# Nanobody variants against 2-oxoglutarate ferredoxin oxidoreductase subunit delta

Target, 2-oxoglutarate ferredoxin oxidoreductase subunit delta: MKFTVHVLADRCKECGICVSVCPKGVLSMSDNMNRYGYRCPIVVKPSECIGCKNCEYHCPDFAIFVQKVD

Starting nanobody: DVQLVESGGGLVQPGGSLRLSCAASGFSSSHSLMGWFRQAPGKEREFIGAILLSNGKLFYAVSVKGRFTISRDNSKNTLYLQMNSLRPEDTAVYYCAAFGPLPYRGPERGRYWGQGTLVTVSS

Modelled complex:
């Protein structure tokens, strides 16, 4: 596995776009709320991430990014 | 060259409705989202909603869900924002935006922006 998905929870405003644009089902909206009351995505299938960065590029609040891991 | 031009802003009373338009040109299929943002004085630009161009799926910010509707006229390359049940806290400059994959990201943090149209909700 070469990729890690990072959620910056306090930037997230619960739009759900990142879940929808992930081709591998890596993300799901959780009941975990940030300090502003928004439900945030969590990584449910970390090993399925292919590093496409669709989640990162489509996030309107810059709350999610993909890191390549050696 | 992507250009986005918003129109339809104005003064409305609380509980009223307003429809905003965004005329797009130079837009390509490489931009996968079109959407609306707003900025009230002294606040950061806030996401309102978007349409995913590949399949037409709609997304809305929690603050506006149920009150605002996004639609698109593909023949005119125009995005609409129908705003109903308007409240004073909806007062802001409303911006149209386009964004998508890395090679075609806009110059402002990967996004293209219009000039904005002012909506004032006040009695």
């Amino acid at each position: 596995m070469k990729f890690t998905v990072h959620v910056l929870a306090d930037r997230c405003k619960e739009c759900g776009i990142c879940v929808s644009v992930c081709p591998k089902g890596v993300l799901s909206m959780s009941d975990n709320m940030n300090r502003y009351g928004y439900r945030c995505p969590i990584v449910v299938k970390p090993s399925e991430c292919i590093g496409c960065k669709n989640c990162e590029y489509h996030c309107p609040d810059f709350a999610i990014f993909v890191q390549k891991v050696d | 060259d992507v250009q986005l031009v918003e129109s339809g802003g104005g003064l409305v009373q609380p509980g009223g409705s307003l429809r905003l338009s965004c005329a797009a040109s130079g837009f390509s299929s490489s931009h996968s989202l079109m959407g609306w943002f707003r900025q009230a004085p002294g606040k950061e630009r806030e996401f309102i909603g978007a349409i995913l161009l590949s399949n037409g799926k709609l997304f809305y910010a929690v603050s506006v869900k149920g009150r605002f509707t996004i639609s698109r006229d593909n023949s005119k390359n125009t995005l609409y924002l129908q705003m109903n049940s308007l409240r004073p806290e909806d007062t802001a400059v409303y911006y149209c935006a386009a964004f998508g994959p890395l090679p075609y990201r806009g110059p402002e943090r990967g996004r293209y922006w219009g000039q904005g149209t002012l909506v004032t909700v006040s009695s």

The target site includes helix residues I17, S20, V21, Y57 and H58, and loop residues such as C15, G16, C59, P60 and F62. The binder meets it with its framework and its binding loops, CDR1 to CDR3. Numbering is sequential along each chain, not an antibody scheme. All structures and binding changes here are computed, not measured.

## Design 1: F to L at position 99

Binder F99, in CDR3, rests against target H58. Would this variant bind better or worse than the starting design?

Prediction: Neither; about the same, so F99 stays. L99 makes no lasting contact, while binder K57 gains a hydrogen bond to target S20, which may offset the loss.

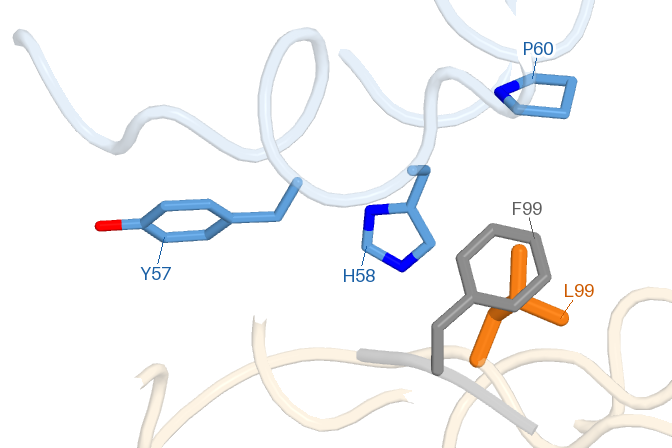
F to L at position 99, with the old side chain gray, the new one orange, and target Y57, H58 and P60 blue. In every panel, a dashed line is a polar contact in that particular model; only those that persist from model to model count as bonds in the text.

## Design 2: F to I at position 59

Binder F59, in CDR2, lies against target G16, I17 and S20. Does the mutation make this a worse binder?

Prediction: Yes, far worse. The variant cannot be placed reliably on the target. A flat ring probably covers the surface around target G16 better than a branched side chain does.

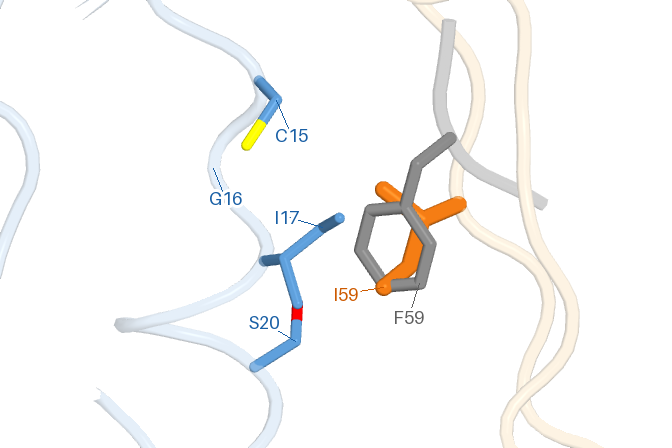
F to I at position 59, with target G16, I17 and S20.

## Design 3: L to D at position 33, F to L at 59, L to Y at 102

Binder L33, in CDR1, touches target I17 and H58. Binder F59 covers target G16, I17 and S20, while CDR3's L102 has no stable contact. True or false: this variant and the best design so far bind about equally?

Prediction: False; it binds far worse, with no dependable binding position. Burying a charge beside target I17 and losing the ring could both hurt, but their effects cannot be separated.

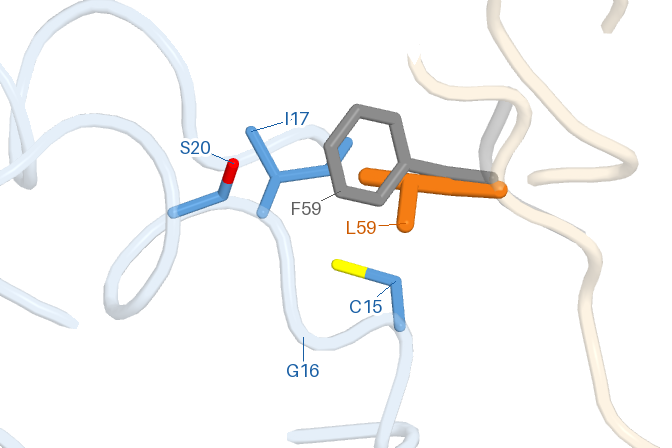
F to L at position 59, overlaid on the earlier design's pose, with target G16, I17 and S20.

## Design 4: L to V at position 33, F to H at 99, R to K at 109

Binder L33 meets target I17 and, like binder F99, target H58. CDR3's R109 grazes target F62. Are these mutations likely to make the binder stickier?

Prediction: No, likely far less sticky. No trustworthy complex emerges. A shorter valine and a more polar histidine may together loosen the packing around target H58.

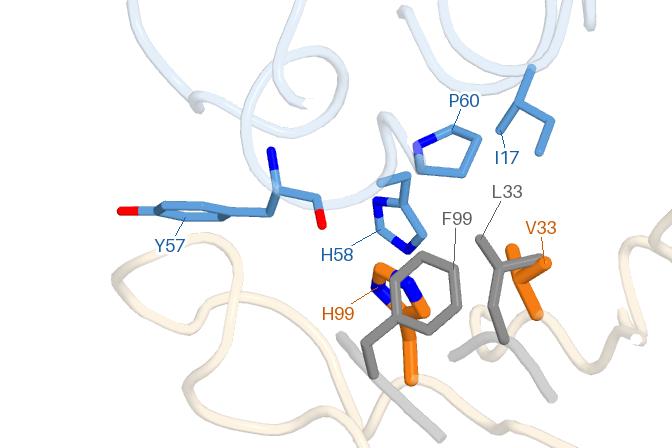
F to H at position 99 and L to V at 33, with target I17, H58 and P60.

## Design 5: L to F at position 33, P to L at 101, R to G at 111

Binder L33 contacts target I17 and H58. In CDR3, P101 has no regular partner, while R111 hydrogen-bonds to the backbone of target C59 and P60 and leans on P60 and F62. Would this variant bind better or worse than the best design so far?

Prediction: Far worse, and its placement is uncertain. Crowding at position 33 or losing the arginine's hydrogen bonds could be responsible.

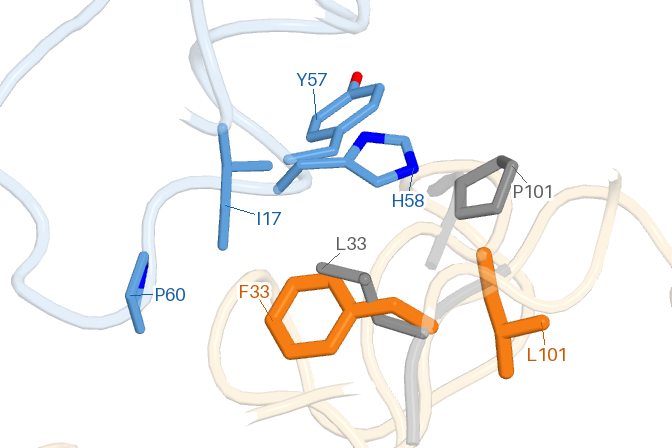
L to F at position 33 and P to L at 101, with target I17, Y57 and H58.

## Design 6: F to Y at position 99

Binder F99 sits against target H58. Is the binder worse with a hydroxyl on this ring?

Prediction: Yes, far worse, with no reliable complex to inspect. Since leucine is tolerated here, the hydroxyl may be landing where it lacks room or a hydrogen-bond partner.

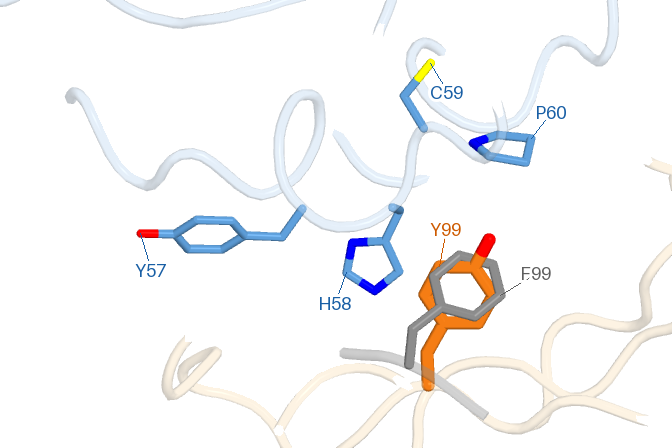
F to Y at position 99, with target Y57, H58, C59 and P60.

## Design 7: P to G at position 107

Binder P107, in CDR3, makes no sustained contact with the target. True or false: this variant and the best design so far bind about equally?

Prediction: False; the variant binds better, and G107 is carried forward. It makes no sustained contact either, but binder H31 gains a backbone hydrogen bond to target H58, binder F99 reaches target P60, and binder P101 meets target Y57. Replacing rigid proline with flexible glycine may let the loop settle closer.

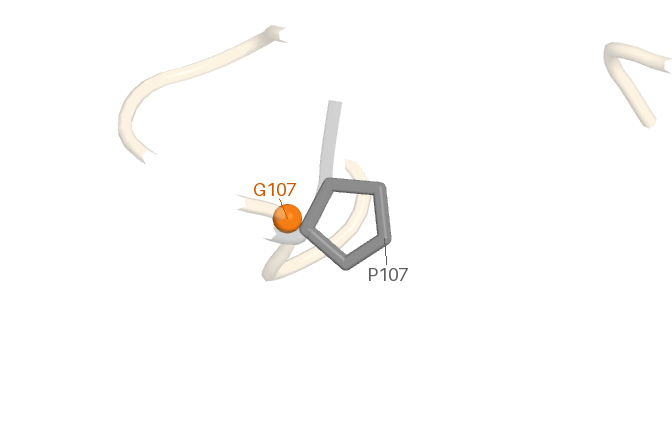
P to G at position 107, with no target residue near enough to draw.

## Design 8: F to Y at position 59

Binder F59 covers target G16, I17 and S20. Is tyrosine likely to make the binder stickier?

Prediction: No, likely far less sticky, with no convincing fit to the target. Keeping a ring is apparently not enough; this patch may not accommodate the added polar group.

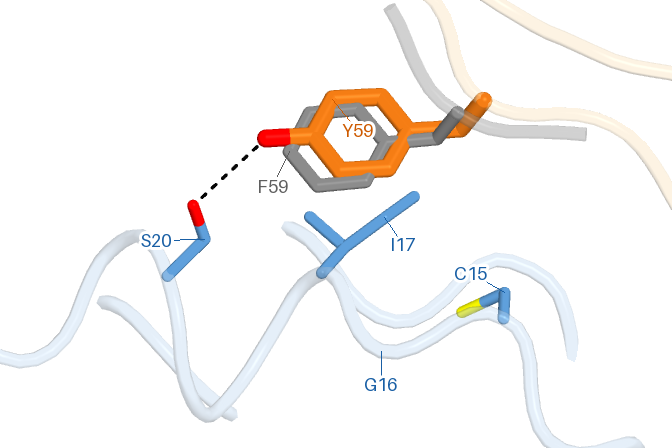
F to Y at position 59, with target G16, I17 and S20.

## Design 9: G to I at position 100

Binder G100, in CDR3, brushes target Y57 and H58. Would this variant bind better or worse than the best design so far?

Prediction: Far worse. I100 finds no stable contact, and binder R111 loses its hydrogen bond and packing with target P60. A side chain here may distort CDR3.

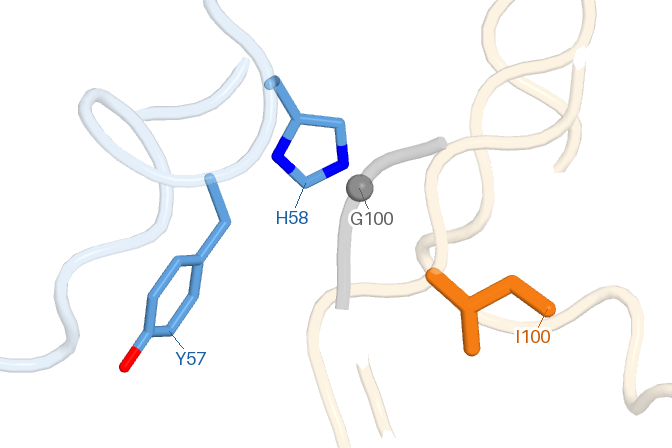
G to I at position 100, with target Y57 and H58.

## Design 10: G to N at position 100

Binder G100, lightly touching target Y57 and H58, now takes a polar side chain. Does that make a worse binder?

Prediction: Yes, far worse, and the arrangement is unresolved. Polar and hydrophobic replacements both fare badly, suggesting a need for glycine's small size or backbone freedom.

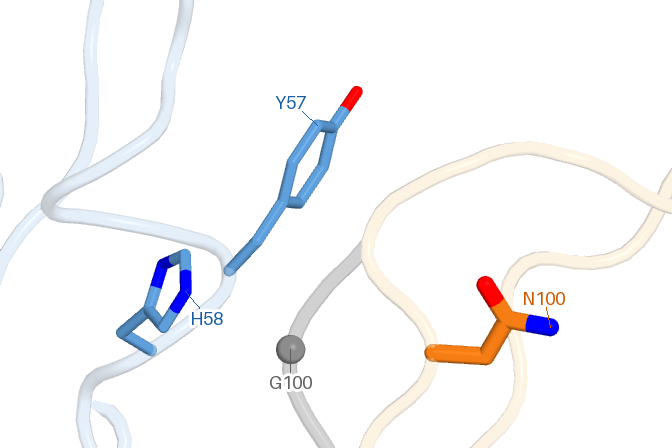
G to N at position 100, overlaid on the earlier design's pose, with target Y57 and H58.

## Design 11: H to Y at position 31, K to H at 57, F to K at 99

In the binder, CDR1's H31 has a backbone hydrogen bond to target H58, CDR2's K57 touches and hydrogen-bonds to target S20, and F99 meets target P60. True or false: binding stays about equal?

Prediction: False; the variant binds far worse. Binder Y31 loses contact, H57 only skims target S20, and binder K99 lies against target Y57, hydrogen-bonding to its backbone. Binder S32 gains a hydrogen bond to target H58, and binder Y104 meets target Y57. However, binder L33 leaves target I17, and binder P101 leaves target Y57 and H58. The new contacts seemingly cannot repay those lost.

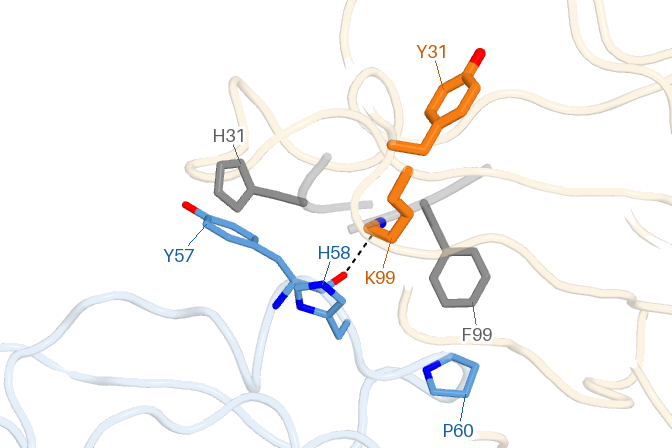
F to K at position 99 and H to Y at 31, with target Y57, H58 and P60.

## Design 12: F to Y at position 99, alongside G107

In the best design so far, binder F99 rests on target P60. Is tyrosine likely to make this binder stickier?

Prediction: No, likely far less sticky. Again there is no dependable complex, so any flexibility from G107 appears insufficient to accommodate the hydroxyl.

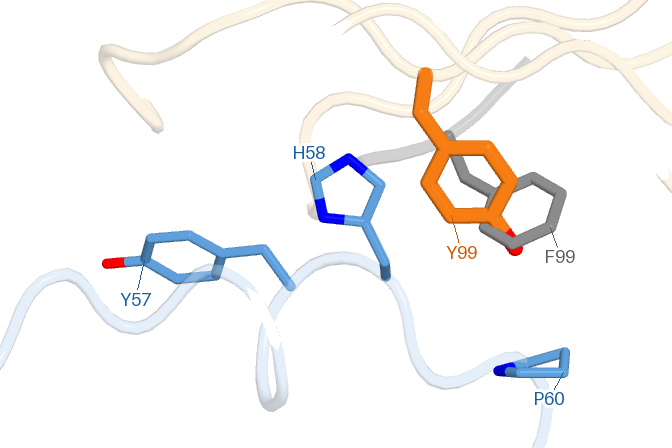
F to Y at position 99, with target Y57, H58 and P60.

## Design 13: L to S at position 33, F to L at 59, R to W at 111

Binder L33 touches target I17 and H58; binder F59 covers target G16, I17 and S20; binder R111 engages target C59, P60 and F62. Would this variant bind better or worse than the best design so far?

Prediction: Far worse. Binder S33 only grazes target H58, binder L59 no longer reaches target S20, and binder W111 trades the arginine's contacts for a hydrogen bond to target H58's backbone. Binder L52 and F99 pick up target S20 and Y57, respectively, but the contacts gained with G107 disappear. Thinner hydrophobic coverage probably contributes.

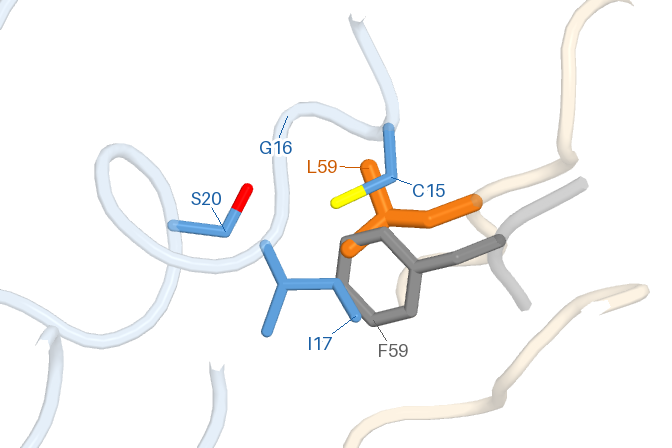
F to L at position 59, with target G16, I17 and S20.

## Design 14: M to L at position 34

Binder M34, in CDR1, has no persistent target contact. Is the binder worse after this mutation?

Prediction: No, it binds better, and L34 is carried forward. It has no persistent contact either, so the contacts do not explain the gain.

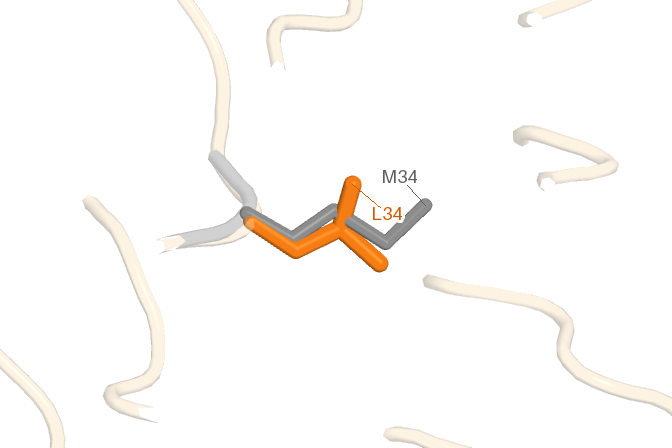
M to L at position 34, with no target residue near enough to draw.

## Design 15: L to V at position 52, F to G at 59, P to E at 101

Binder L52, in CDR2, skims target V21 and H58; binder F59 covers target G16, I17 and S20; binder P101 presses on target Y57 and H58. True or false: binding stays about equal?

Prediction: False; the variant binds far worse and cannot be placed reliably. Losing the F59 ring is a plausible cause given the single mutations there, though the other changes may contribute.

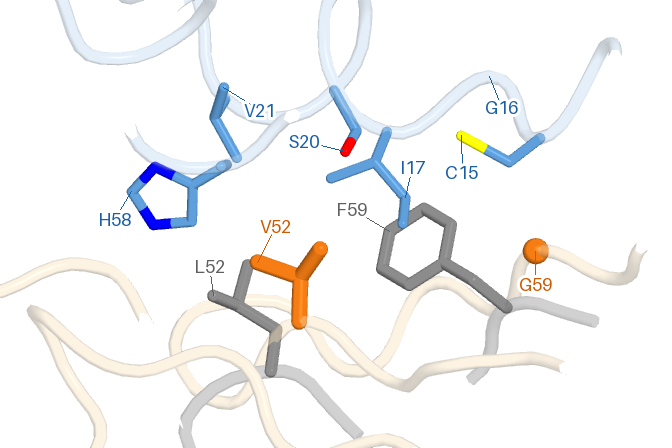
F to G at position 59 and L to V at 52, with target G16, I17, S20 and V21.

## Design 16: H to N at position 31, F to W at 99, P to L at 101

Binder H31 makes a backbone hydrogen bond to target H58; binder F99 touches target H58 and P60; binder P101 touches target Y57 and H58. Are these mutations likely to make the binder stickier?

Prediction: Yes, likely stickier, and all three are kept. N31 retains the hydrogen bond, while W99 lies against target H58 and hydrogen-bonds to its backbone. Binder L101 only brushes target Y57, and binder G100 loses a backbone-to-backbone hydrogen bond with that residue. Tryptophan's broad ring and NH donor may outweigh these losses, but no design tests it alone.

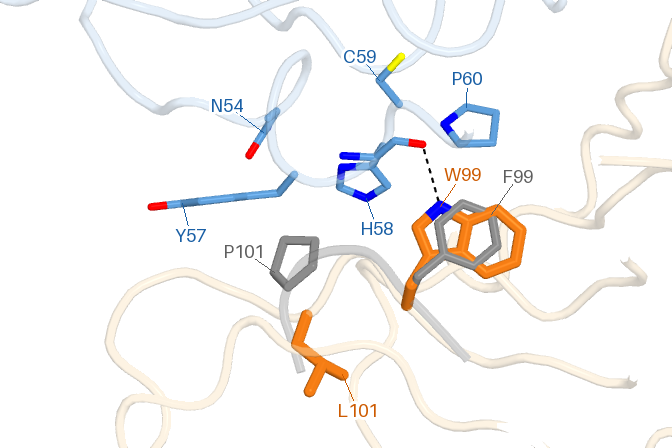
F to W at position 99 and P to L at 101, with target Y57, H58 and P60.

## The resulting design: N31, L34, W99, L101 and G107

Design 16 is the overall best, predicted to bind far better than the start, with a confidently modelled interface.

Its sequence: DVQLVESGGGLVQPGGSLRLSCAASGFSSSNSLLGWFRQAPGKEREFIGAILLSNGKLFYAVSVKGRFTISRDNSKNTLYLQMNSLRPEDTAVYYCAAWGLLPYRGGERGRYWGQGTLVTVSS

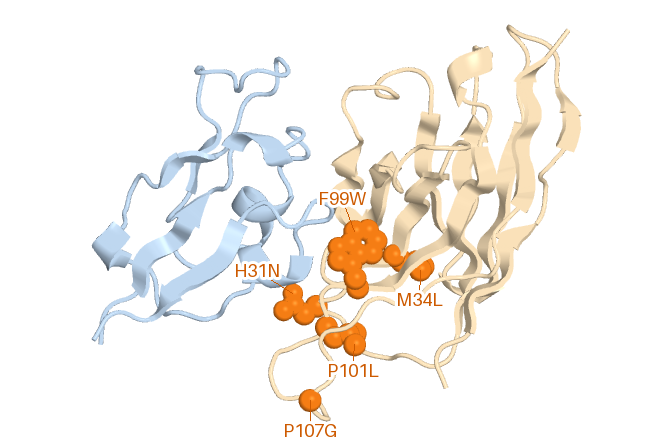
The whole final complex, with the target pale blue, the binder pale orange, and side chains that differ from the start as orange spheres.

## What this target wants from a binder

The predictions favor hydrophobic cover around target I17 and P60, supplied by binder L33, F59 and framework residues F37 and F47. Binder L52 adds packing on target V21, and binder V62 on target E14 and Y38. Phenylalanine at 59 has the clearest support; L33 and L52 change only in combinations, and the framework contacts are untested.

Along target H58 and C59, the predictions favor hydrogen bonds from binder N31, W99 and R111, although none is tested alone. They also favor glycine at binder positions 100 and 107 and leucine at 34, despite little direct contact.

They argue against tyrosine at binder positions 59 or 99, removing the ring at 59, and adding a side chain at 100.